The target is a bacterial DUF4252 domain-containing protein.

Target sequence: MKRTLLIFLLLPFLSFCQTENKSFTFQGLNWGDTETKVKSTIEDLETASNGLTKTTVINNLNAELLLQVNNDALERISYTFTEQHGNENVYIEDLKKVKDLLTKRYGTPAVDELKWNNDLLKNDESRYGMAVSSGHLEYIATWSLPDTYIILNLASDQSKITHTLVYKSIKN

Starting minibinder: QEEEERRRKMEKYRKPARQLFYVFRRSERRYNKNGGKPSDEDDREFNRTYKQYYEAEEEFRASQ

Predicted starting complex, target first:
């Protein structure tokens, strides 16, 4: 029936948001949302000194979600992945899984690089996880949206592997 | 000639993407040091750099 086309027209209000698809959304949130809106939208958030936080799972990976509201406006969202692996190469596979998810959603990364600070292990891919934990190697992927900068990073901090995903709002 | 020009334009825009990441990283260090509050100066610098990068990327895509 032609009324099915009317339902299709109602779907464009969502597609209209996607046609204006320069506006980033995260689990029903938008940049600039108030702390009250964030707390009412995401269940089980806890208040910490650096924002609103929650233990969660994303893409079958354990993570800490952090939402940062400054001047009562949501401006930064991040995941710190909390997986612990005896084989350090598995952290690289975790990063690749997240990169694949983000690539499907946002397209080819603007930056997708292995950054070598020391190339001792560069010719031995079987030890790239060790290269990351020792600070020799870093994985960097970025996406640039009109209102959002997205950064996926695998690196080390004091010999501890850190795997993070950051969404940063772009103001102006 | 046209292929060479396209290659040069592509390289021209990929280098700024790397530079943008390093500007972000510097700002992120200061952000975390300040207890998760951005300094107004760092925020303005990042947003200005991002706008320049985004405009350059749009120009590159339009030239494809």
């Amino acid at each position: 029936m032609k009324r099915t086309l009317l339902i299709f027209l109602l779907l464009p209000f969502l597609s209209f948001c996607q046609t204006e698809n320069k506006s980033f959304t995260f689990q029903g949130l938008n940049w600039g949302d108030t702390e009250t809106k964030v707390k009412s939208t995401i269940e089980d958030l806890e208040t910490a000194s650096n924002g609103l936080t929650k233990t969660t799972v994303i893409n079958n990976l354990n993570a800490e979600l952090l939402l940062q509201v400054n001047n009562d406006a949501l401006e930064r969202i991040s995941y710190t992945f909390t997986e612990q692996h005896g084989n350090e190469n598995v952290y690289i596979e975790d990063l690749k899984k997240v990169k694949d998810l983000l690539t499907k959603r946002y397209g080819t990364p603007a930056v997708d690089e292995l950054k070598w600070n020391n190339d001792l292990l560069k010719n031995d891919e079987s030890r790239y996880g060790m290269a990351v934990s020792s600070g020799h190697l870093e994985y960097i992927a970025t996406w640039s949206l009109p209102d959002t900068y997205i950064i996926l990073n695998l690196a080390s901090d004091q010999s501890k592997i850190t795997h993070t995903l950051v969404y940063k709002s772009i103001k102006n | 000639q046209e292929e060479e020009e396209r290659r040069r334009k592509m390289e021209k825009y990929r280098k700024p993407a790397r530079q943008l990441f390093y500007v972000f990283r510097r700002s992120e260090r200061r952000y975390n040091k300040n207890g998760g509050k951005p300094s107004d100066e760092d925020d303005r610098e990042f947003n200005r750099t991002y706008k320049q990068y985004y405009e350059a990327e749009e120009e590159f895509r339009a030239s494809q």

All structures and binding effects described here are computed, not measured.

Trial 1. Would the E57Q variant be preferred over its parent, the starting design?

Prediction: Yes, it binds better and becomes the parent. Either side chain, on binder helix 2, only grazes target S144, while binder K51 gains a contact with target N172. Removing a negative charge may help, but the local contacts do not explain the gain.

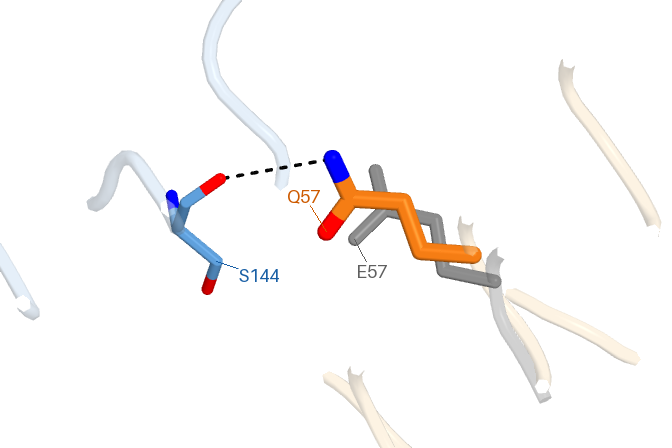
E57Q beside target S144, with the old side chain gray, the new one orange and target residues blue. The close-ups each come from a single predicted structure, whose polar contacts are dashed; the text counts only contacts that most of the models share.

Trial 2. Would F24A make a stronger or weaker binder?

Prediction: Weaker. On binder helix 1, F24 rests against target Y149, I151 and K168, whereas alanine reaches only Y149. The salt bridge from binder D43 to target K168 also goes. This largely nonpolar patch seems to need a bulky side chain.

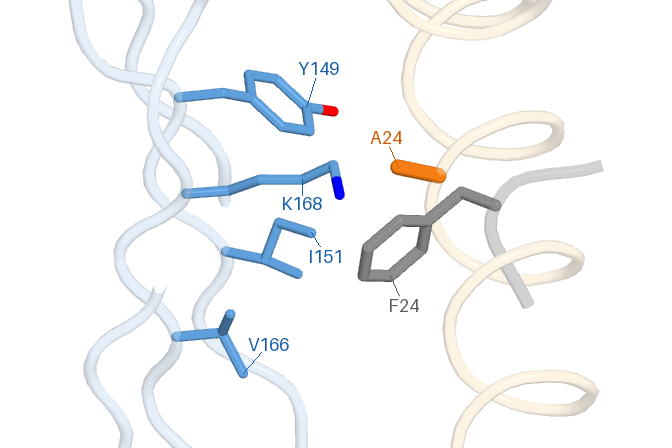
F24A with target Y149, I151, V166 and K168.

Trial 3. Is R25N positive, negative or null for affinity?

Prediction: Strongly negative, most likely. Binder R25, on helix 1, forms a salt bridge with target E138. Asparagine, shorter and neutral, finds no lasting partner, and binder Y22 and K51 lose contacts too. The charge pair probably helps seat the whole binder.

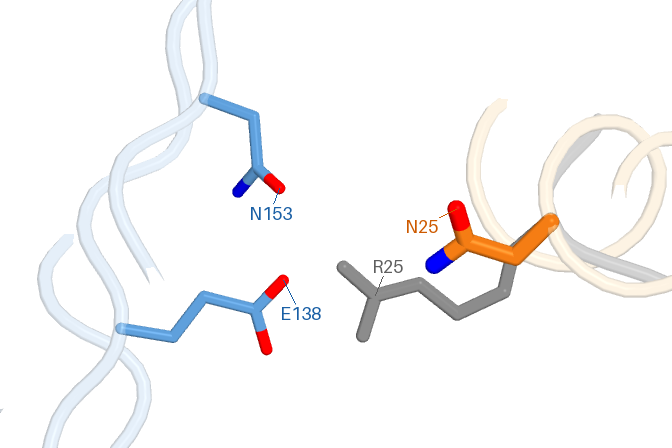
R25N with target E138 and N153.

Trial 4. How does the Y54W variant bind compared with the parent?

Prediction: About equally well, so the parent stays. Binder Y54, on helix 2, lies against target L145 and P146. Tryptophan also reaches target S144, but binder K51 loses its hydrogen bond to the backbone of target N172. The larger ring brings no apparent net benefit.

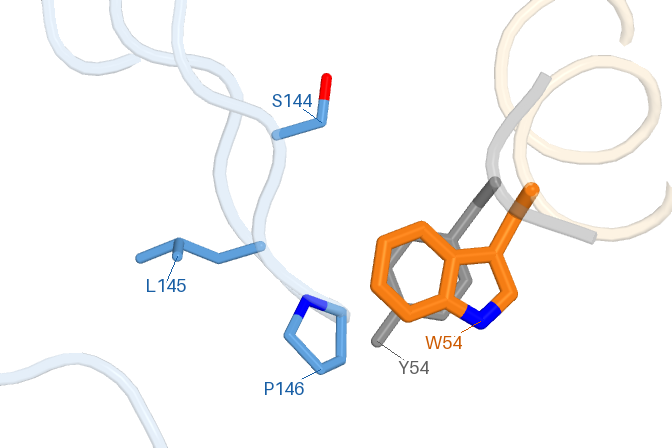
Y54W with target S144, L145 and P146.

Trial 5. Would L20F/F46L/K51L be preferred over the parent?

Prediction: No, the parent binds far better. In the parent, binder L20 and F46 meet target Y149 from separate helices, F46 also touches target K168 and I170, and binder K51 hydrogen-bonds to target N172. The variant cannot be placed reliably on the target, and no single mutation can be blamed.

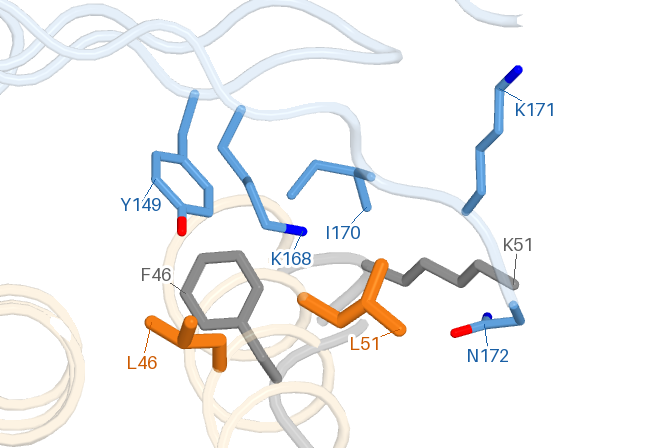
F46L/K51L with target Y149, K168, I170 and N172.

Trial 6. Would R25H strengthen or weaken binding?

Prediction: Weaken it greatly. The parent's salt bridge to target E138 depends on this arginine, and with histidine no dependable binding arrangement emerges. Histidine is short and mostly neutral, so this result and R25N together suggest a need for reach and positive charge.

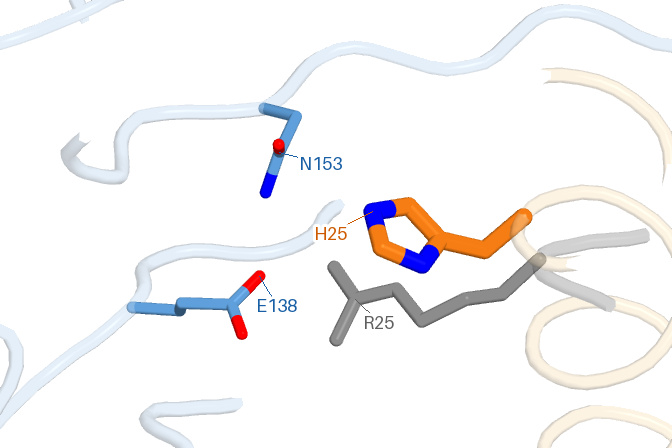
R25H with target E138 and N153.

Trial 7. How would you rate F24W/N32Q/K51R for affinity: positive, negative or null?

Prediction: Positive, most likely, and all three mutations are carried forward. Binder W24 keeps target Y149 and I151 and trades K168 for V166. Binder Q32 just reaches target R76, while binder R51 only brushes target K171 and N172, losing the lysine's hydrogen bond. Binder R25 adds a hydrogen bond to target N153. A broader ring plausibly suits the nonpolar patch, though its effect is not isolated.

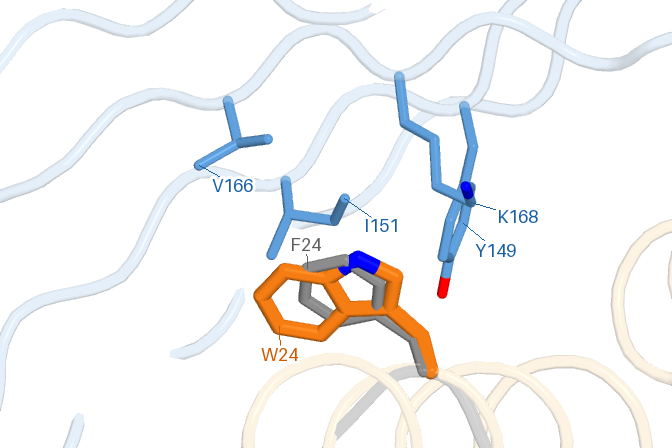
F24W with target Y149, I151, V166 and K168.

Trial 8. How does Y50F compare with the parent in binding?

Prediction: It binds much as the parent does and is not kept. On binder helix 2, removing the hydroxyl costs hydrogen bonds to the backbone of target L145 and T148, but the ring still sits against target S144, Y149 and I170. Those bonds may only just repay the cost of taking the hydroxyl out of water.

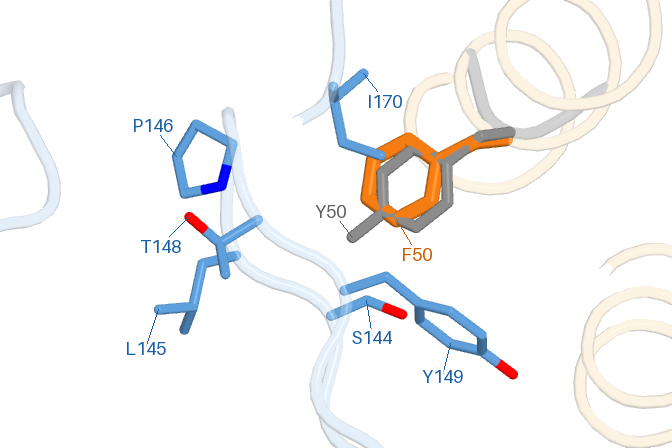
Y50F with target S144, L145, T148, Y149 and I170.

Trial 9. Would N47V/Y50S/Q57S engage the target better than the parent?

Prediction: No, the parent binds better. Binder V47 loses the asparagine's hydrogen bond to the backbone of target K171, binder S50 retains only target I170, and binder S57 has no stable contact. Since Y50F is tolerated, losing the ring is a reasonable suspect, but all three helix 2 mutations could contribute.

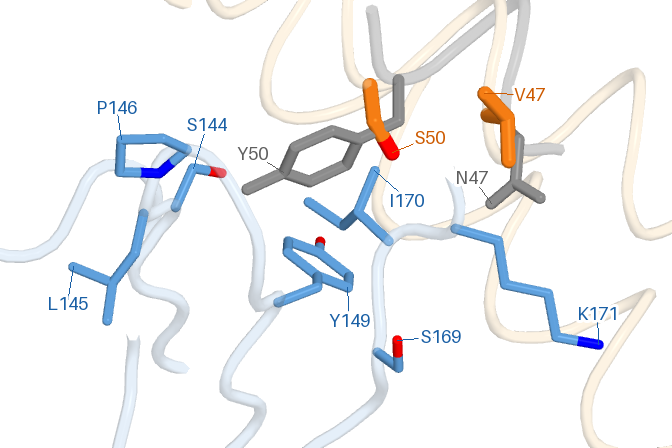
N47V/Y50S with target S144, Y149, I170 and K171.

Trial 10. With R18K/Q32N/N47R/R51I, would you call the binder stronger or weaker?

Prediction: Weaker. On helix 1, binder K18 preserves the salt bridge to target E113, while binder positions 32 and 51 lose their light contacts. Binder R47 hydrogen-bonds to the target backbone from S169 to K171 but brings its positive charge near target K168. Repulsion is one possible cause among several.

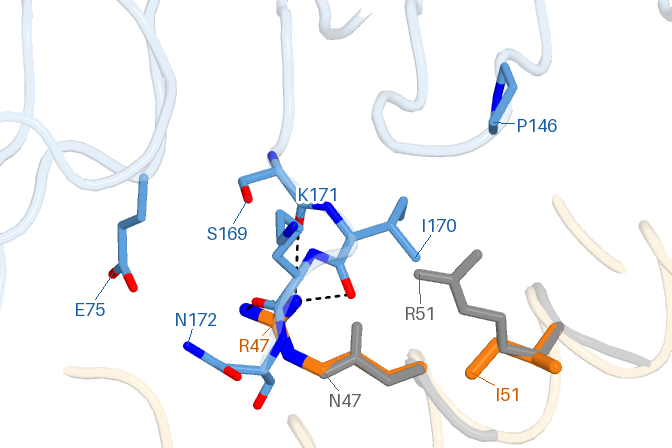
N47R/R51I with target S169, I170, K171 and N172.

Trial 11. Is N47R alone positive, negative or null for affinity?

Prediction: Negative, most likely. Binder N47 touches target K171 and hydrogen-bonds to its backbone. Arginine keeps that bond, adds one to the backbone of target I170, and leans on I170 and N172. These contacts do not explain the loss; confining a long, flexible side chain may cost more than it returns.

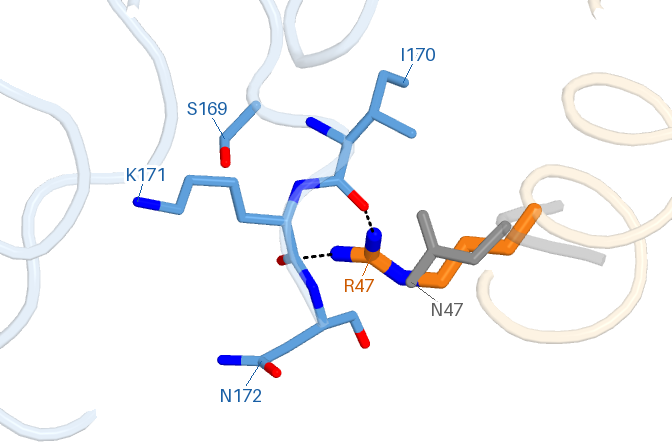
N47R with target S169, I170, K171 and N172.

Trial 12. How does F21D/W24F/Y31H/Y54N bind relative to the parent?

Prediction: Far more weakly, with no trustworthy placement on the target. In the parent, binder F21 covers target I140, T142 and I151, and binder Y31, also on helix 1, meets target Q68 and R76. Binder W24 and Y54 supply further nonpolar contact. Putting aspartate against isoleucines is probably costly, but four aromatic positions change together.

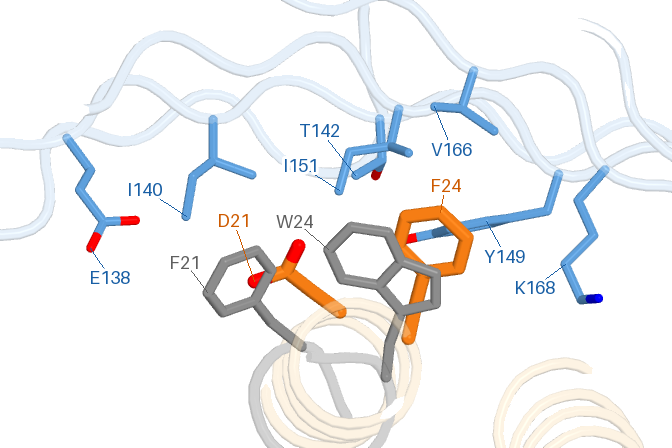
F21D/W24F with target I140, T142, Y149, I151 and V166.

Trial 13. Would D43S/F46E/R51K be preferred over the parent?

Prediction: No, the parent binds far better. Binder E46 touches only target K168, giving up the ring's contacts with Y149 and I170. Binder S43 loses a salt bridge to target K171, though it also escapes the like charge of target E75. Binder K51 remains marginal, and binder R25, Y31 and N47 lose hydrogen bonds. A charge on nonpolar surface may be the main problem, although F46E is not tested alone.

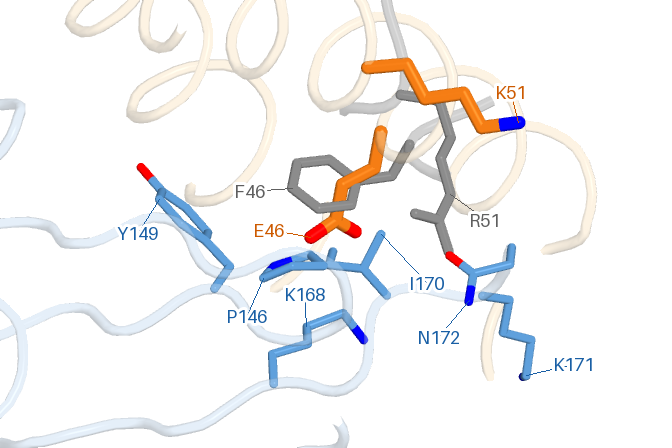
F46E/R51K with target Y149, K168, I170 and N172.

Trial 14. Would Y13W/R14K/F21L/N47S give a stronger or weaker binder?

Prediction: Stronger, and it becomes the parent. Binder W13 and K14, on helix 1, make no lasting target contact. Binder L21 keeps only target I140, while binder S47 preserves the hydrogen bond to the backbone of target K171 and also touches I170. In the binder's loop, G36 gains a backbone hydrogen bond to target Q68, and P38 meets target E75, though some contacts elsewhere disappear. Smaller side chains may let the binder settle differently, but no one mutation can take the credit.

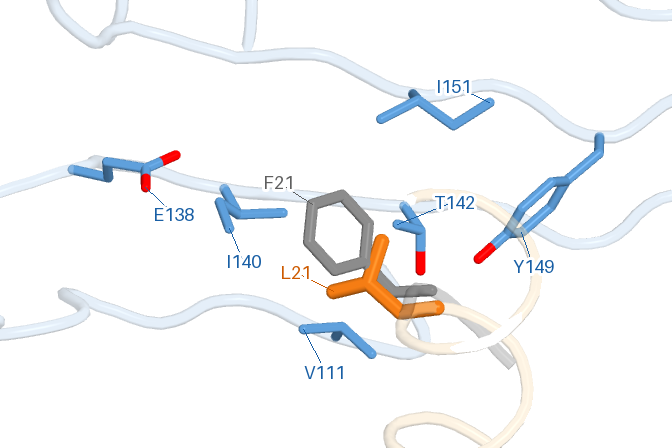
F21L with target I140, T142, Y149 and I151.

Trial 15. Would you rate R7K/E28D/Y50F as positive, negative or null for affinity?

Prediction: Negative, most likely. Binder position 7 has no stable contact either way, and binder D28 keeps the salt bridge from helix 1 to target R76. Binder F50 keeps its packing without the hydroxyl's bonds. Binder G36, P38 and D40 lose contacts with target Q68, E75 and N70, respectively. Perhaps the shorter acid shifts this end of the binder, but it is not tested separately.

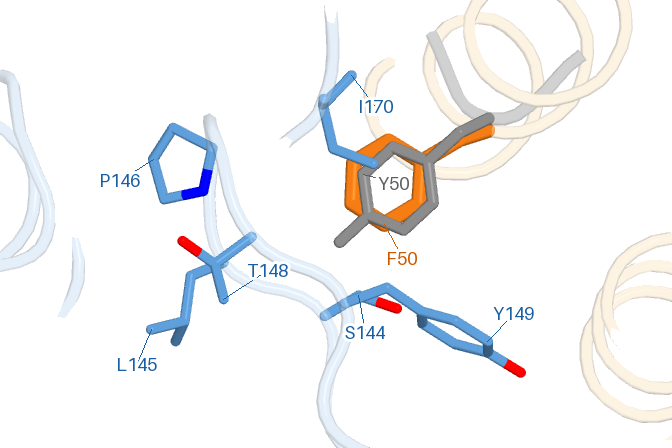
Y50F with target S144, L145, T148, Y149 and I170.

Trial 16. How does E28A/Y31F/G35P/Y54T bind compared with the parent?

Prediction: Far more weakly, and its position on the target is uncertain. The mutations remove the charge that pairs with target R76, the hydroxyl available to target Q68 and the ring against target L145 and P146. Proline also restricts the binder's loop near target N50. Any of these could matter.

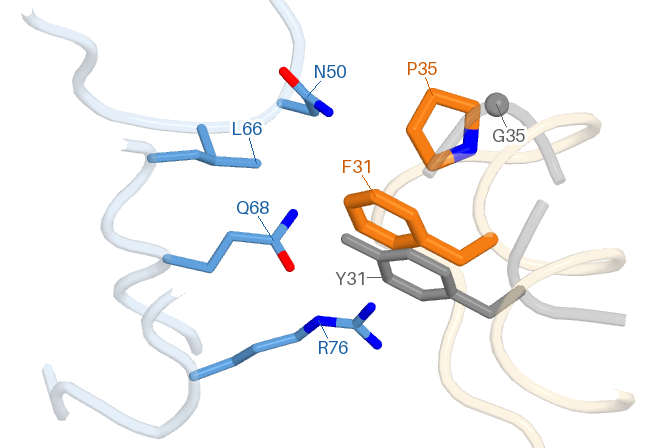
Y31F/G35P, with the variant laid onto the parent's pose, near target N50, L66, Q68 and R76.

Trial 17. Would A17G/D40E/Y50F be preferred for engaging the target?

Prediction: No, the parent binds better. On helix 1, binder G17 loses alanine's contact with target A110 and only skims V111. On helix 2, binder E40 loses aspartate's hydrogen bonds to target N70 and N71. Binder F50 again packs without bonding to the target backbone. Y50F is neutral alone in an earlier parent, which points toward the other mutations, although it could cost more here.

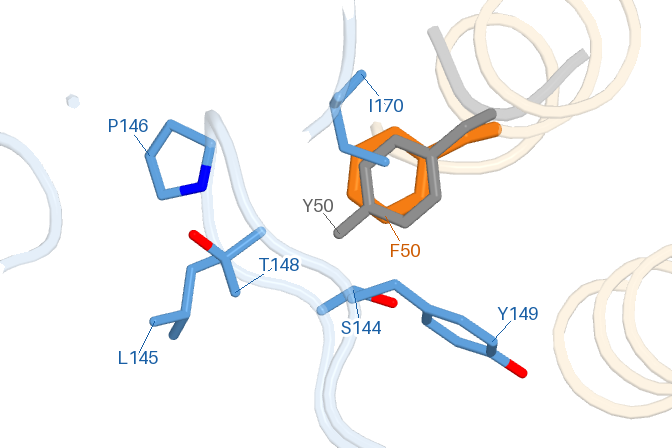
Y50F with target S144, L145, T148, Y149 and I170.

The best design comes from trial 14 and is predicted to bind far better than the start, with a confidently modelled interface. It carries Y13W/R14K/F21L/F24W/N32Q/N47S/K51R/E57Q.

Final sequence: QEEEERRRKMEKWKKPARQLLYVWRRSERRYQKNGGKPSDEDDREFSRTYRQYYEAQEEFRASQ

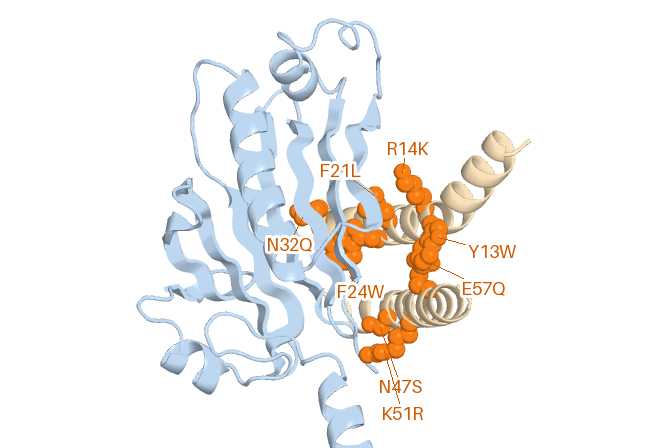
The final complex, with the target pale blue, the binder pale orange and side chains that differ from the start as orange spheres.

What, then, does this target want? The predictions favor a nonpolar core over target Y149, I151 and I170, built from binder L20 and aromatic rings at 24, 46 and 50. Binder position 21 accommodates leucine or phenylalanine, and 54 tyrosine or tryptophan. The clearest polar requirement is binder R25 opposite target E138.

Around that core, the favored design pairs binder R18 with target E113 and binder E28 with target R76. It makes hydrogen bonds through binder Y31, D40 and a small polar residue at 47, and has glutamine rather than glutamate at 57. The predictions argue against alanine at 24, short neutral residues at 25 and arginine at 47. Less directly, through combined mutations, they also disfavor acids at 21 or 46 and the loss of the rings at 50 or 54.